Substitutions in a nanobody against an archaeal CRM domain

An aspartate stands on the exposed face of a helix in our target, a CRM domain-containing protein from Archaea. Its negative charge is surrounded by small polar side chains and a few greasy ones, and this is the surface that a 125-residue nanobody approaches. All structures here are models, and every verdict on whether binding rises, falls or holds comes from computation rather than measurement.

The target sequence: MMKAPLHIIKYAKNRDLLVSLRIGKEGVTDSLIKELDAQLRSKNIIKLKANKQILASSEQRNTVFLDLANSTNSSLIFQRGNVAVYWRPK

The starting nanobody: QVQLQESGGGLVQPGGSLRLSCAASGLTDGIFRIGWFRQAPGKEREFVAMIRWYGSITDYADSVKGRFTISRDNGKNTVYLQMDSLKPEDTAVYYCAAQVVITVGGELRISPPSWGQGTQVTVSS

The predicted pose of the binder on its target:
Amino acid sequence: MMKAPLHIIKYAKNRDLLVSLRIGKEGVTDSLIKELDAQLRSKNIIKLKANKQILASSEQRNTVFLDLANSTNSSLIFQRGNVAVYWRPK
Amino acid sequence: QVQLQESGGGLVQPGGSLRLSCAASGLTDGIFRIGWFRQAPGKEREFVAMIRWYGSITDYADSVKGRFTISRDNGKNTVYLQMDSLKPEDTAVYYCAAQVVITVGGELRISPPSWGQGTQVTVSS
């Protein structure tokens, strides 16, 4: 897994980076993976948020967020609570 | 740590069916995926099927697509492999394997697999 440059990590934490994708009650689905992949193709850095109460434990959140990175060949470069940021260079 | 126990193996005629079970215990909240592998005598262990723990994503080896179905009991930490239309070439020891999400140096990683002990499936007339 490729390490993100420092300026990308700083941008991932920037409050101006808007959430552009949400995980609903169905969890990780083929359509969610396809949508994340399409957004990463367009922007390289994507902020995702799980809706409240969908991922109740930190272990569940960690597993789902890492699963999405693995499924899209991207890097999970920031995660806090229900928020995750993904990076894919190109 | 996750511990796995397989069951359901046995002897069956060609064209028959078996259902394998894999019961997971221990620290199961972090399970990333559970899958089945098999190993025939003199051959390398090969992938059969897997299911991602959260969500509905499954994957299968080409040799078993349409015949085998992996599923999960939502109320239990148990994964099933339904094997239909069995052939002599399906004869093998079937192993359940799980990977968990771990933290290494502050970063999330997928663990190496934890393996069960295996269950023998024999397809013979």

Numbering runs sequentially along each chain, not by an antibody scheme. Each variant is made from the template, the best design so far, and compared with it. Substitutions are always in the nanobody, whose three binding loops are CDR1, CDR2 and CDR3.

We begin with serine in place of Ile31, a CDR1 residue that only grazes the target's Thr63. The substitution is predicted to destabilize the complex greatly, and the template stands. No reliable binding arrangement emerges. So faint a contact does not explain the loss, though isoleucine may help support the loop.

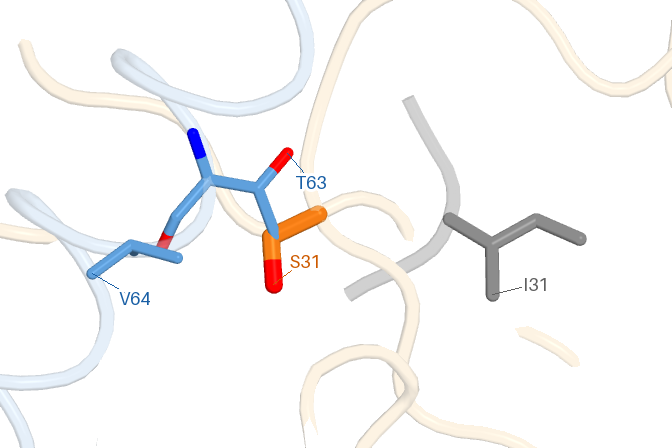
Serine in place of Ile31, overlaid on the template's pose near target Thr63 and Val64, with the old side chain gray, the new one orange and target residues blue. Dashes in these pictures mark polar contacts in a single prediction; a bond that most other predictions lack is treated as absent in the text.

Next comes aspartate in place of Tyr54, whose ring in CDR2 rests against the target's Gln60, Thr63 and Val64. Predicted affinity is far lower, and tyrosine stays. The model cannot place this variant with confidence. Aspartate probably fails to cover the same patch, and it brings negative charge toward an already acidic helix.

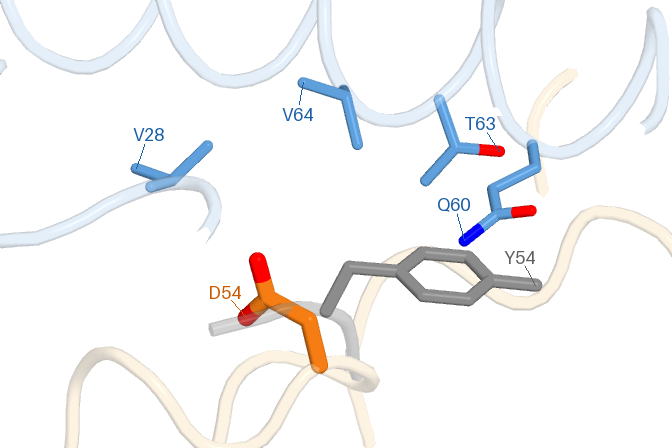
Aspartate in place of Tyr54, overlaid on the template's pose beside target Val28, Gln60, Thr63 and Val64.

Consider tryptophan in place of Arg52. This CDR2 arginine lies against the target's Asp67, forms a salt bridge with it and hydrogen-bonds to Ser71. The variant badly underperforms in silico and is dropped. Its position on the target is uncertain, but a likely cause is that a bulky, neutral ring cannot answer the aspartate's charge.

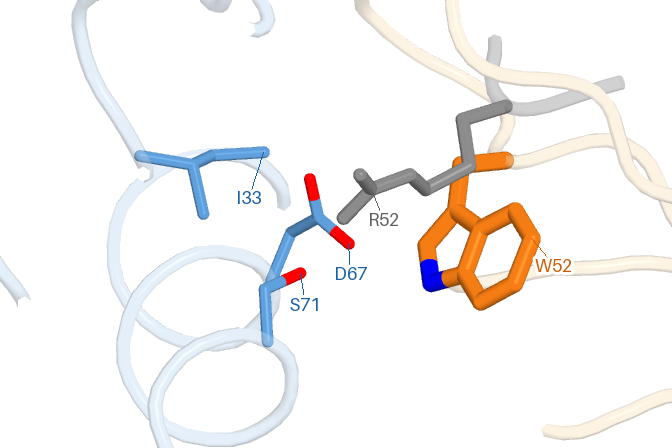
Tryptophan in place of Arg52, with target Ile33, Asp67 and Ser71.

Another variant puts tyrosine in place of Arg52, the partner of Asp67, and valine in place of Leu108, which reaches from CDR3 to the target's Asn62 and Leu66. Predicted affinity decreases sharply, so neither is kept. No dependable model of the complex results. Losing the salt bridge could suffice, but the shorter side chain at 108 may also contribute.

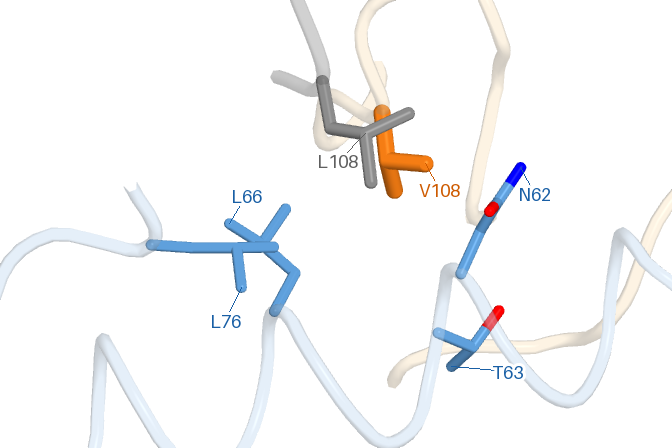
Valine in place of Leu108, overlaid on the template's pose near target Asn62, Thr63, Leu66 and Leu76.

In CDR1, take asparagine in place of Asp29, which presses against the target's Glu59 despite their like charges. Predicted affinity is essentially unchanged, and the template is retained. Asparagine only brushes Glu59 and Asn62; meanwhile the nanobody's Ile110 meets target Asn70, and its Phe32 leaves Thr63. Relief from repulsion may be offset by looser packing.

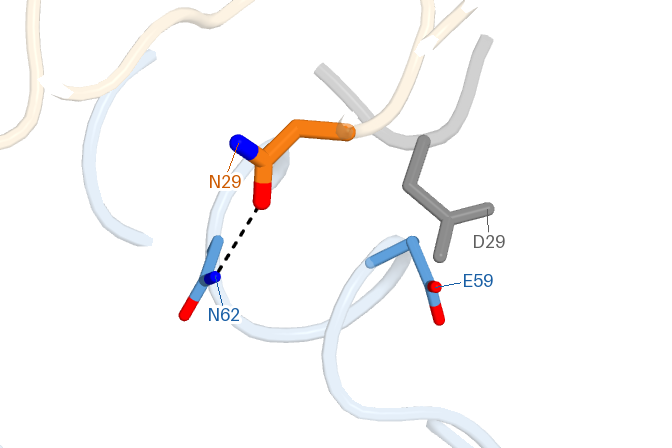
Asparagine in place of Asp29 near target Glu59 and Asn62, with the template overlaid on the variant's pose.

One position along is serine in place of Gly30, which makes only glancing contact with the target's Glu59 and Thr63. Predicted affinity increases, and this variant becomes the template. Serine touches the same pair just as lightly. However, the nanobody's Asp29 now meets target Gln60 and its Glu107 forms a salt bridge with target Lys3, while Phe32 loses Thr63. Serine is less flexible than glycine and may steady the loop.

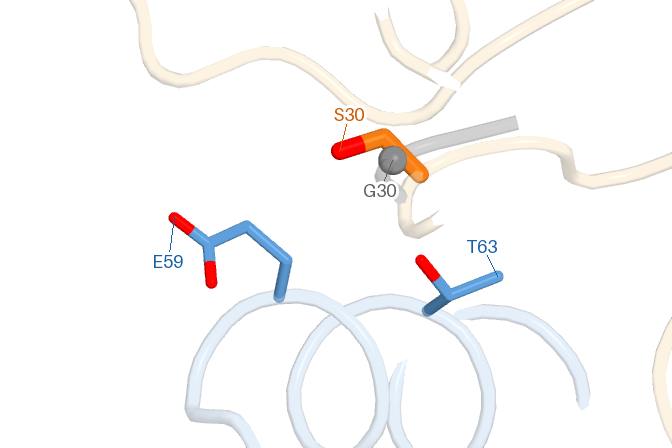
Serine in place of Gly30, with target Glu59 and Thr63.

Now try phenylalanine in place of Leu108, the side chain against the target's Asn62 and Leu66. This is predicted to destabilize the complex severely, and leucine remains. The variant finds no convincing position on the target. Both residues are hydrophobic, so the trouble is plausibly shape, with a rigid ring crowding a space that suits leucine.

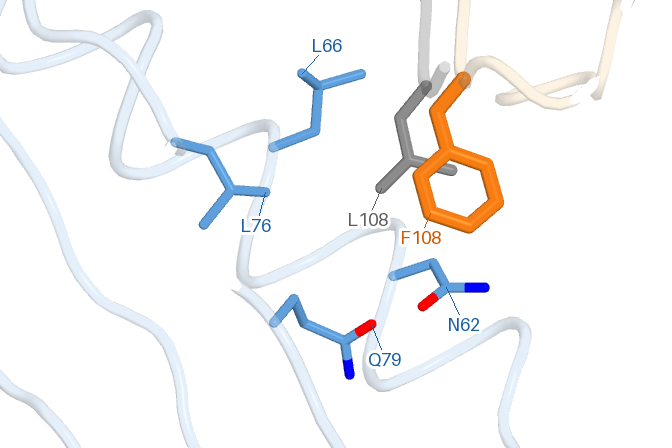
Phenylalanine in place of Leu108, with target Asn62, Leu66, Leu76 and Gln79.

With glycine in place of Leu108, the side chain touching Asn62 and Leu66 is removed altogether. The variant underperforms in silico and is set aside. Its placement is also unreliable, although the predicted loss is smaller than with phenylalanine. Leaving this patch bare seems costly, and overfilling it perhaps more so.

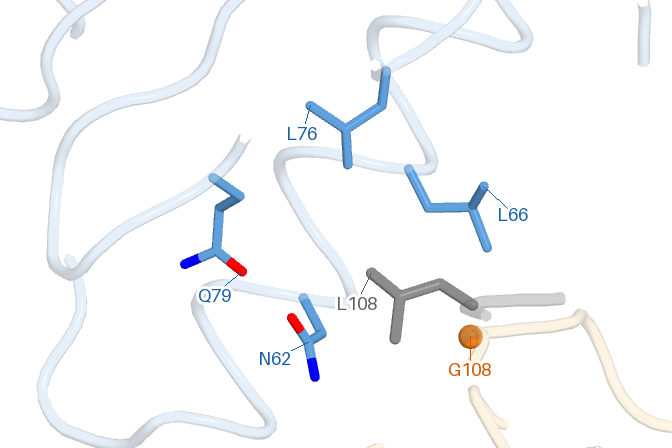
Glycine in place of Leu108, with target Asn62, Leu66, Leu76 and Gln79.

Back in CDR2, we put arginine in place of Ile57, which leans on the target's Val28 and Thr29. Predicted affinity is higher, and Arg57 joins Ser30 in the template. The arginine gives up those contacts and hydrogen-bonds to target Ser71, while the bridge between Glu107 and target Lys3 disappears. Its length probably helps it reach the helix, and its charge should suit the acidic surroundings.

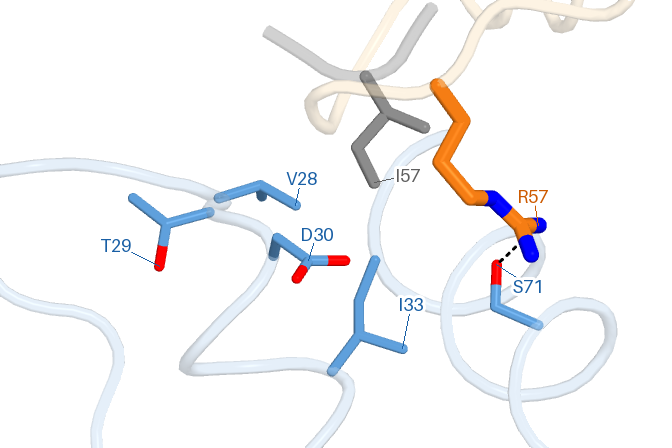
Arginine in place of Ile57, with target Val28, Thr29, Asp30, Ile33 and Ser71.

Turn to asparagine in place of Phe32, a CDR1 ring that now lies on the target's Asp67 and Asn70. Predicted affinity decreases steeply, and the template is unchanged. No trustworthy arrangement is found. Although its target neighbors are polar, the ring may supply a broad surface that a small amide cannot.

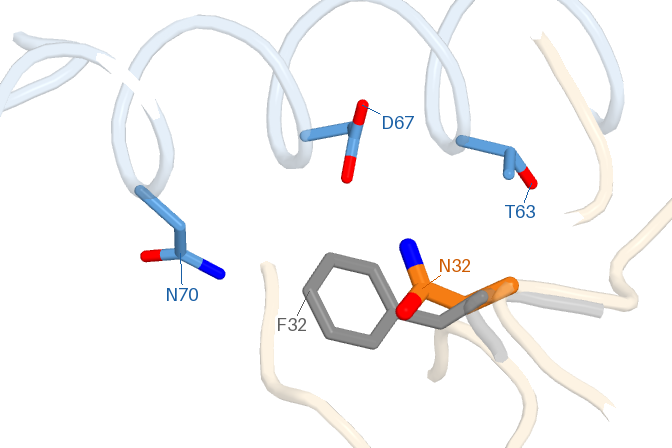
Asparagine in place of Phe32, with target Thr63, Asp67 and Asn70.

Valine in place of Phe32 sets a smaller hydrophobic group in the position facing Asp67 and Asn70. Predicted affinity is lower, so phenylalanine stays. Valine touches target Thr63 and Asp67, and salt bridges form from the nanobody's Arg33 to Asp67 and from Arg57 to target Asp30. Yet Arg52 loses a hydrogen bond to Asn70, Arg57 loses its bond to Ser71, and Leu108 leaves Leu66. The ring apparently helps hold its neighbors in position, and new salt bridges need not repay its loss.

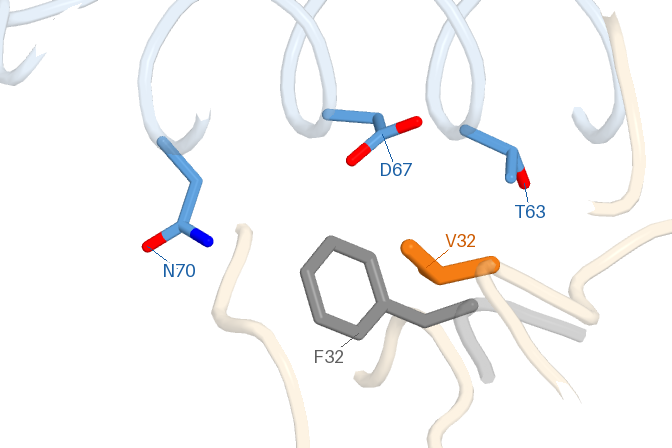
Valine in place of Phe32, with target Thr63, Asp67 and Asn70.

A paired change in CDR2 puts asparagine in place of both Gly55, which skims the target's Val28, and Ser56, which has no lasting target contact. Together they are predicted to destabilize the complex strongly, and both are discarded. Their own contacts hardly change. Tyr54 gains packing and a hydrogen bond with target Asp67, and Asp29 moves away from Glu59's charge. None of this explains the loss; the loop's shape may be disturbed, but neither substitution can be singled out.

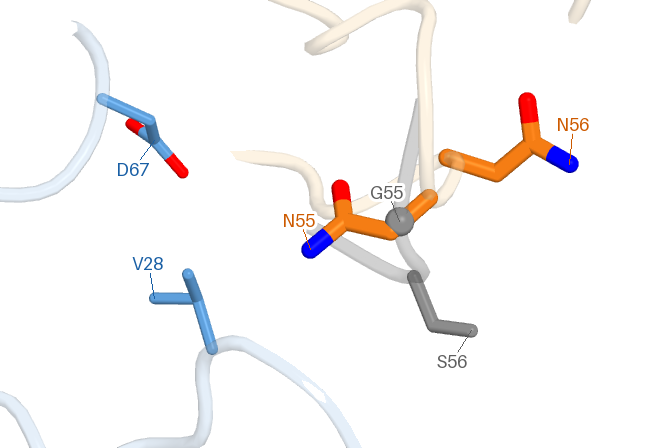
Asparagines in place of Gly55 and Ser56 near target Val28 and Asp67, with the template overlaid on the variant's pose.

Now consider lysine in place of Ser30, which lightly touches the target's Glu59 and Thr63. The variant performs about as well as the template in silico, and serine is kept. Lysine merely grazes Glu59 and forms no salt bridge. A nearby opposite charge may offer little when the side chain remains free to move in water.

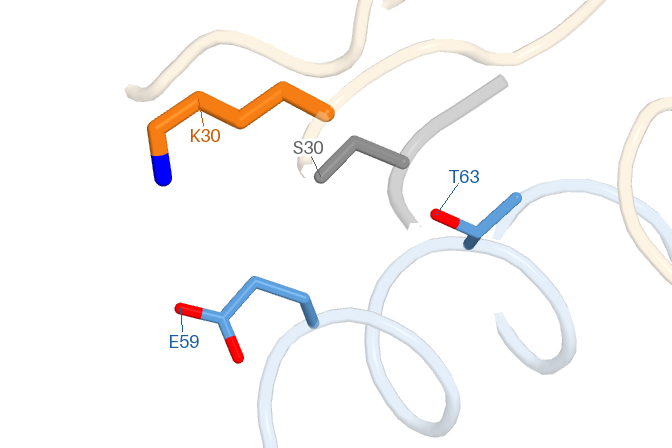
Lysine in place of Ser30, with target Glu59 and Thr63.

Tyrosine in place of Phe32 adds a hydroxyl to the ring lying on target Asp67 and Asn70. Predicted affinity holds roughly level, and the template stays. Tyrosine still rests on Asp67, though its contact with Asn70 lapses, as does Arg52's hydrogen bond to that residue. The ring seems to be what matters, with no net benefit from the hydroxyl.

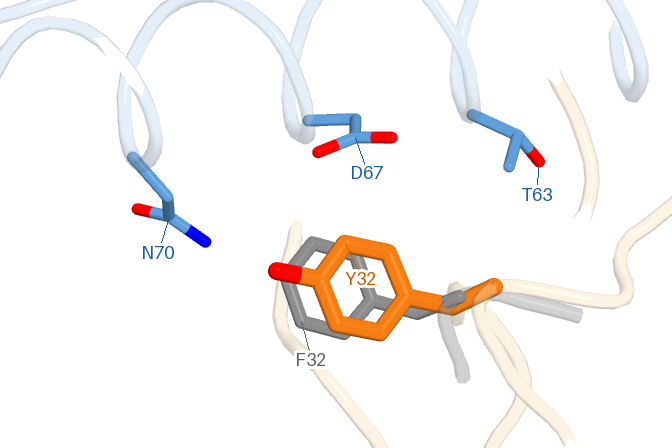
Tyrosine in place of Phe32, with target Thr63, Asp67 and Asn70.

Tyrosine in place of Ser30 brings a ring to the position that skims target Glu59 and Thr63. Predicted affinity decreases, and the substitution is not adopted. The ring does pack against both residues, and Asp29 leaves Glu59's charge. Tyr54 gains target Leu55 but loses Thr63, while Leu108 gains target Leu76. Unlike flexible lysine, a rigid ring here may push the interface into a poorer fit.

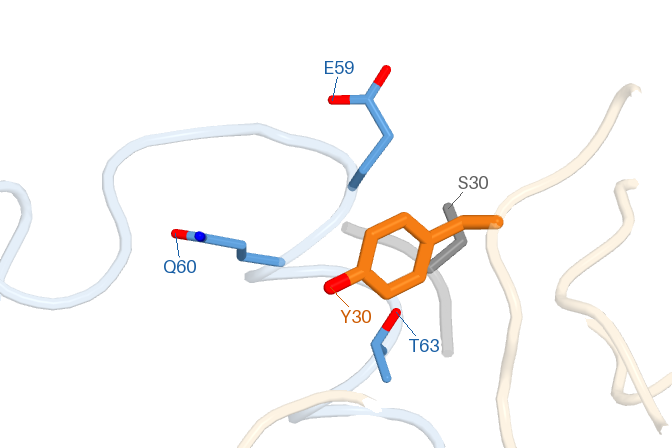
Tyrosine in place of Ser30, with target Glu59, Gln60 and Thr63.

Lysine in place of Phe32 offers a positive charge where the ring meets target Asp67 and Asn70. Predicted affinity is much lower, so the ring is retained. The model gives no confident placement. Across the variants at this position only tyrosine matches phenylalanine, which suggests that aromatic shape counts for more than complementary charge.

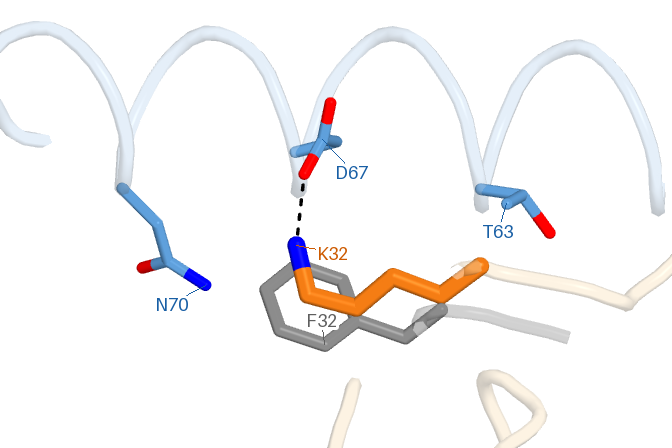
Lysine in place of Phe32, with target Thr63, Asp67 and Asn70.

In CDR3, take glutamine in place of Arg109, which lies against the target's Met1. This variant outperforms the template in silico and replaces it. Glutamine leaves Met1 and only brushes target Leu66, so the contacts do not explain the gain. Possibly a neutral side chain sits more comfortably near the target's positively charged amino terminus.

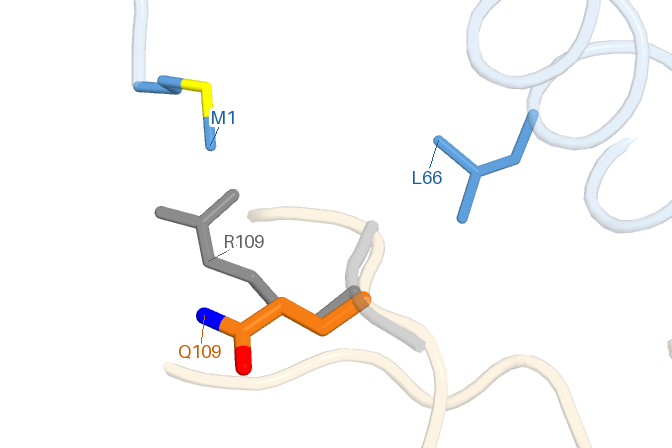
Glutamine in place of Arg109, with target Met1 and Leu66.

Another pair is isoleucine in place of Thr28 in CDR1 and valine in place of Ile102 in CDR3; neither old residue touches the target consistently. The pair is predicted to stabilize the complex, and both are carried forward. The new residues also lack steady target contacts. Any benefit is presumably indirect, perhaps through loop shape, and cannot be assigned to either one.

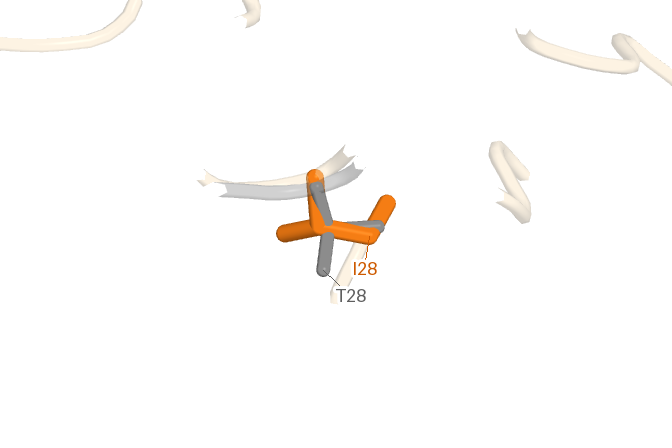
Isoleucine in place of Thr28, with no target residue near enough to be drawn.

The best design overall therefore carries Ile28, Ser30, Arg57, Val102 and Gln109. Its predicted affinity is far higher than that of the starting nanobody, and its interface is modelled with confidence.

Its sequence: QVQLQESGGGLVQPGGSLRLSCAASGLIDSIFRIGWFRQAPGKEREFVAMIRWYGSRTDYADSVKGRFTISRDNGKNTVYLQMDSLKPEDTAVYYCAAQVVVTVGGELQISPPSWGQGTQVTVSS

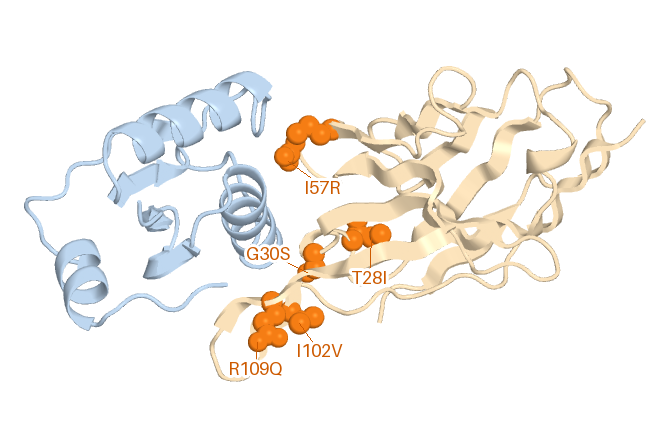
The whole final complex, with the target pale blue, the nanobody pale orange and side chains that differ from the start as orange spheres.

What does this target want? The predictions favor a binder that covers the helix from Glu59 to Ser71 and meets Asp67 with positive charge. In the final model, the nanobody's Arg52 and Arg57 both form salt bridges with Asp67 and hydrogen-bond to Ser71. Arg52 also bonds to target Asn70, and Arg57 rests on target Ile33.

Around these arginines, the predictions favor well-fitted packing: phenylalanine or tyrosine at nanobody position 32 against Asp67, Tyr54 over Gln60, Thr63 and Val64, and Leu108 against Asn62 and Leu66. Val101, never varied, covers the target's Asn62, Thr63 and Leu66. At the edge, serine or lysine suits position 30, and glutamine is preferred to arginine at 109. Asp29 is tolerated beside Glu59, and hydrogen-bonds to target Ser57 and, through backbone, to Thr63.

The predictions disfavor rings at nanobody positions 30, 52 and 108, glycine at 108, aspartate at 54 and the non-aromatic residues tried at 32. They also argue for preserving Ile31 and the Gly55 and Ser56 pair, where changes bring large predicted losses even though these residues hardly touch the target.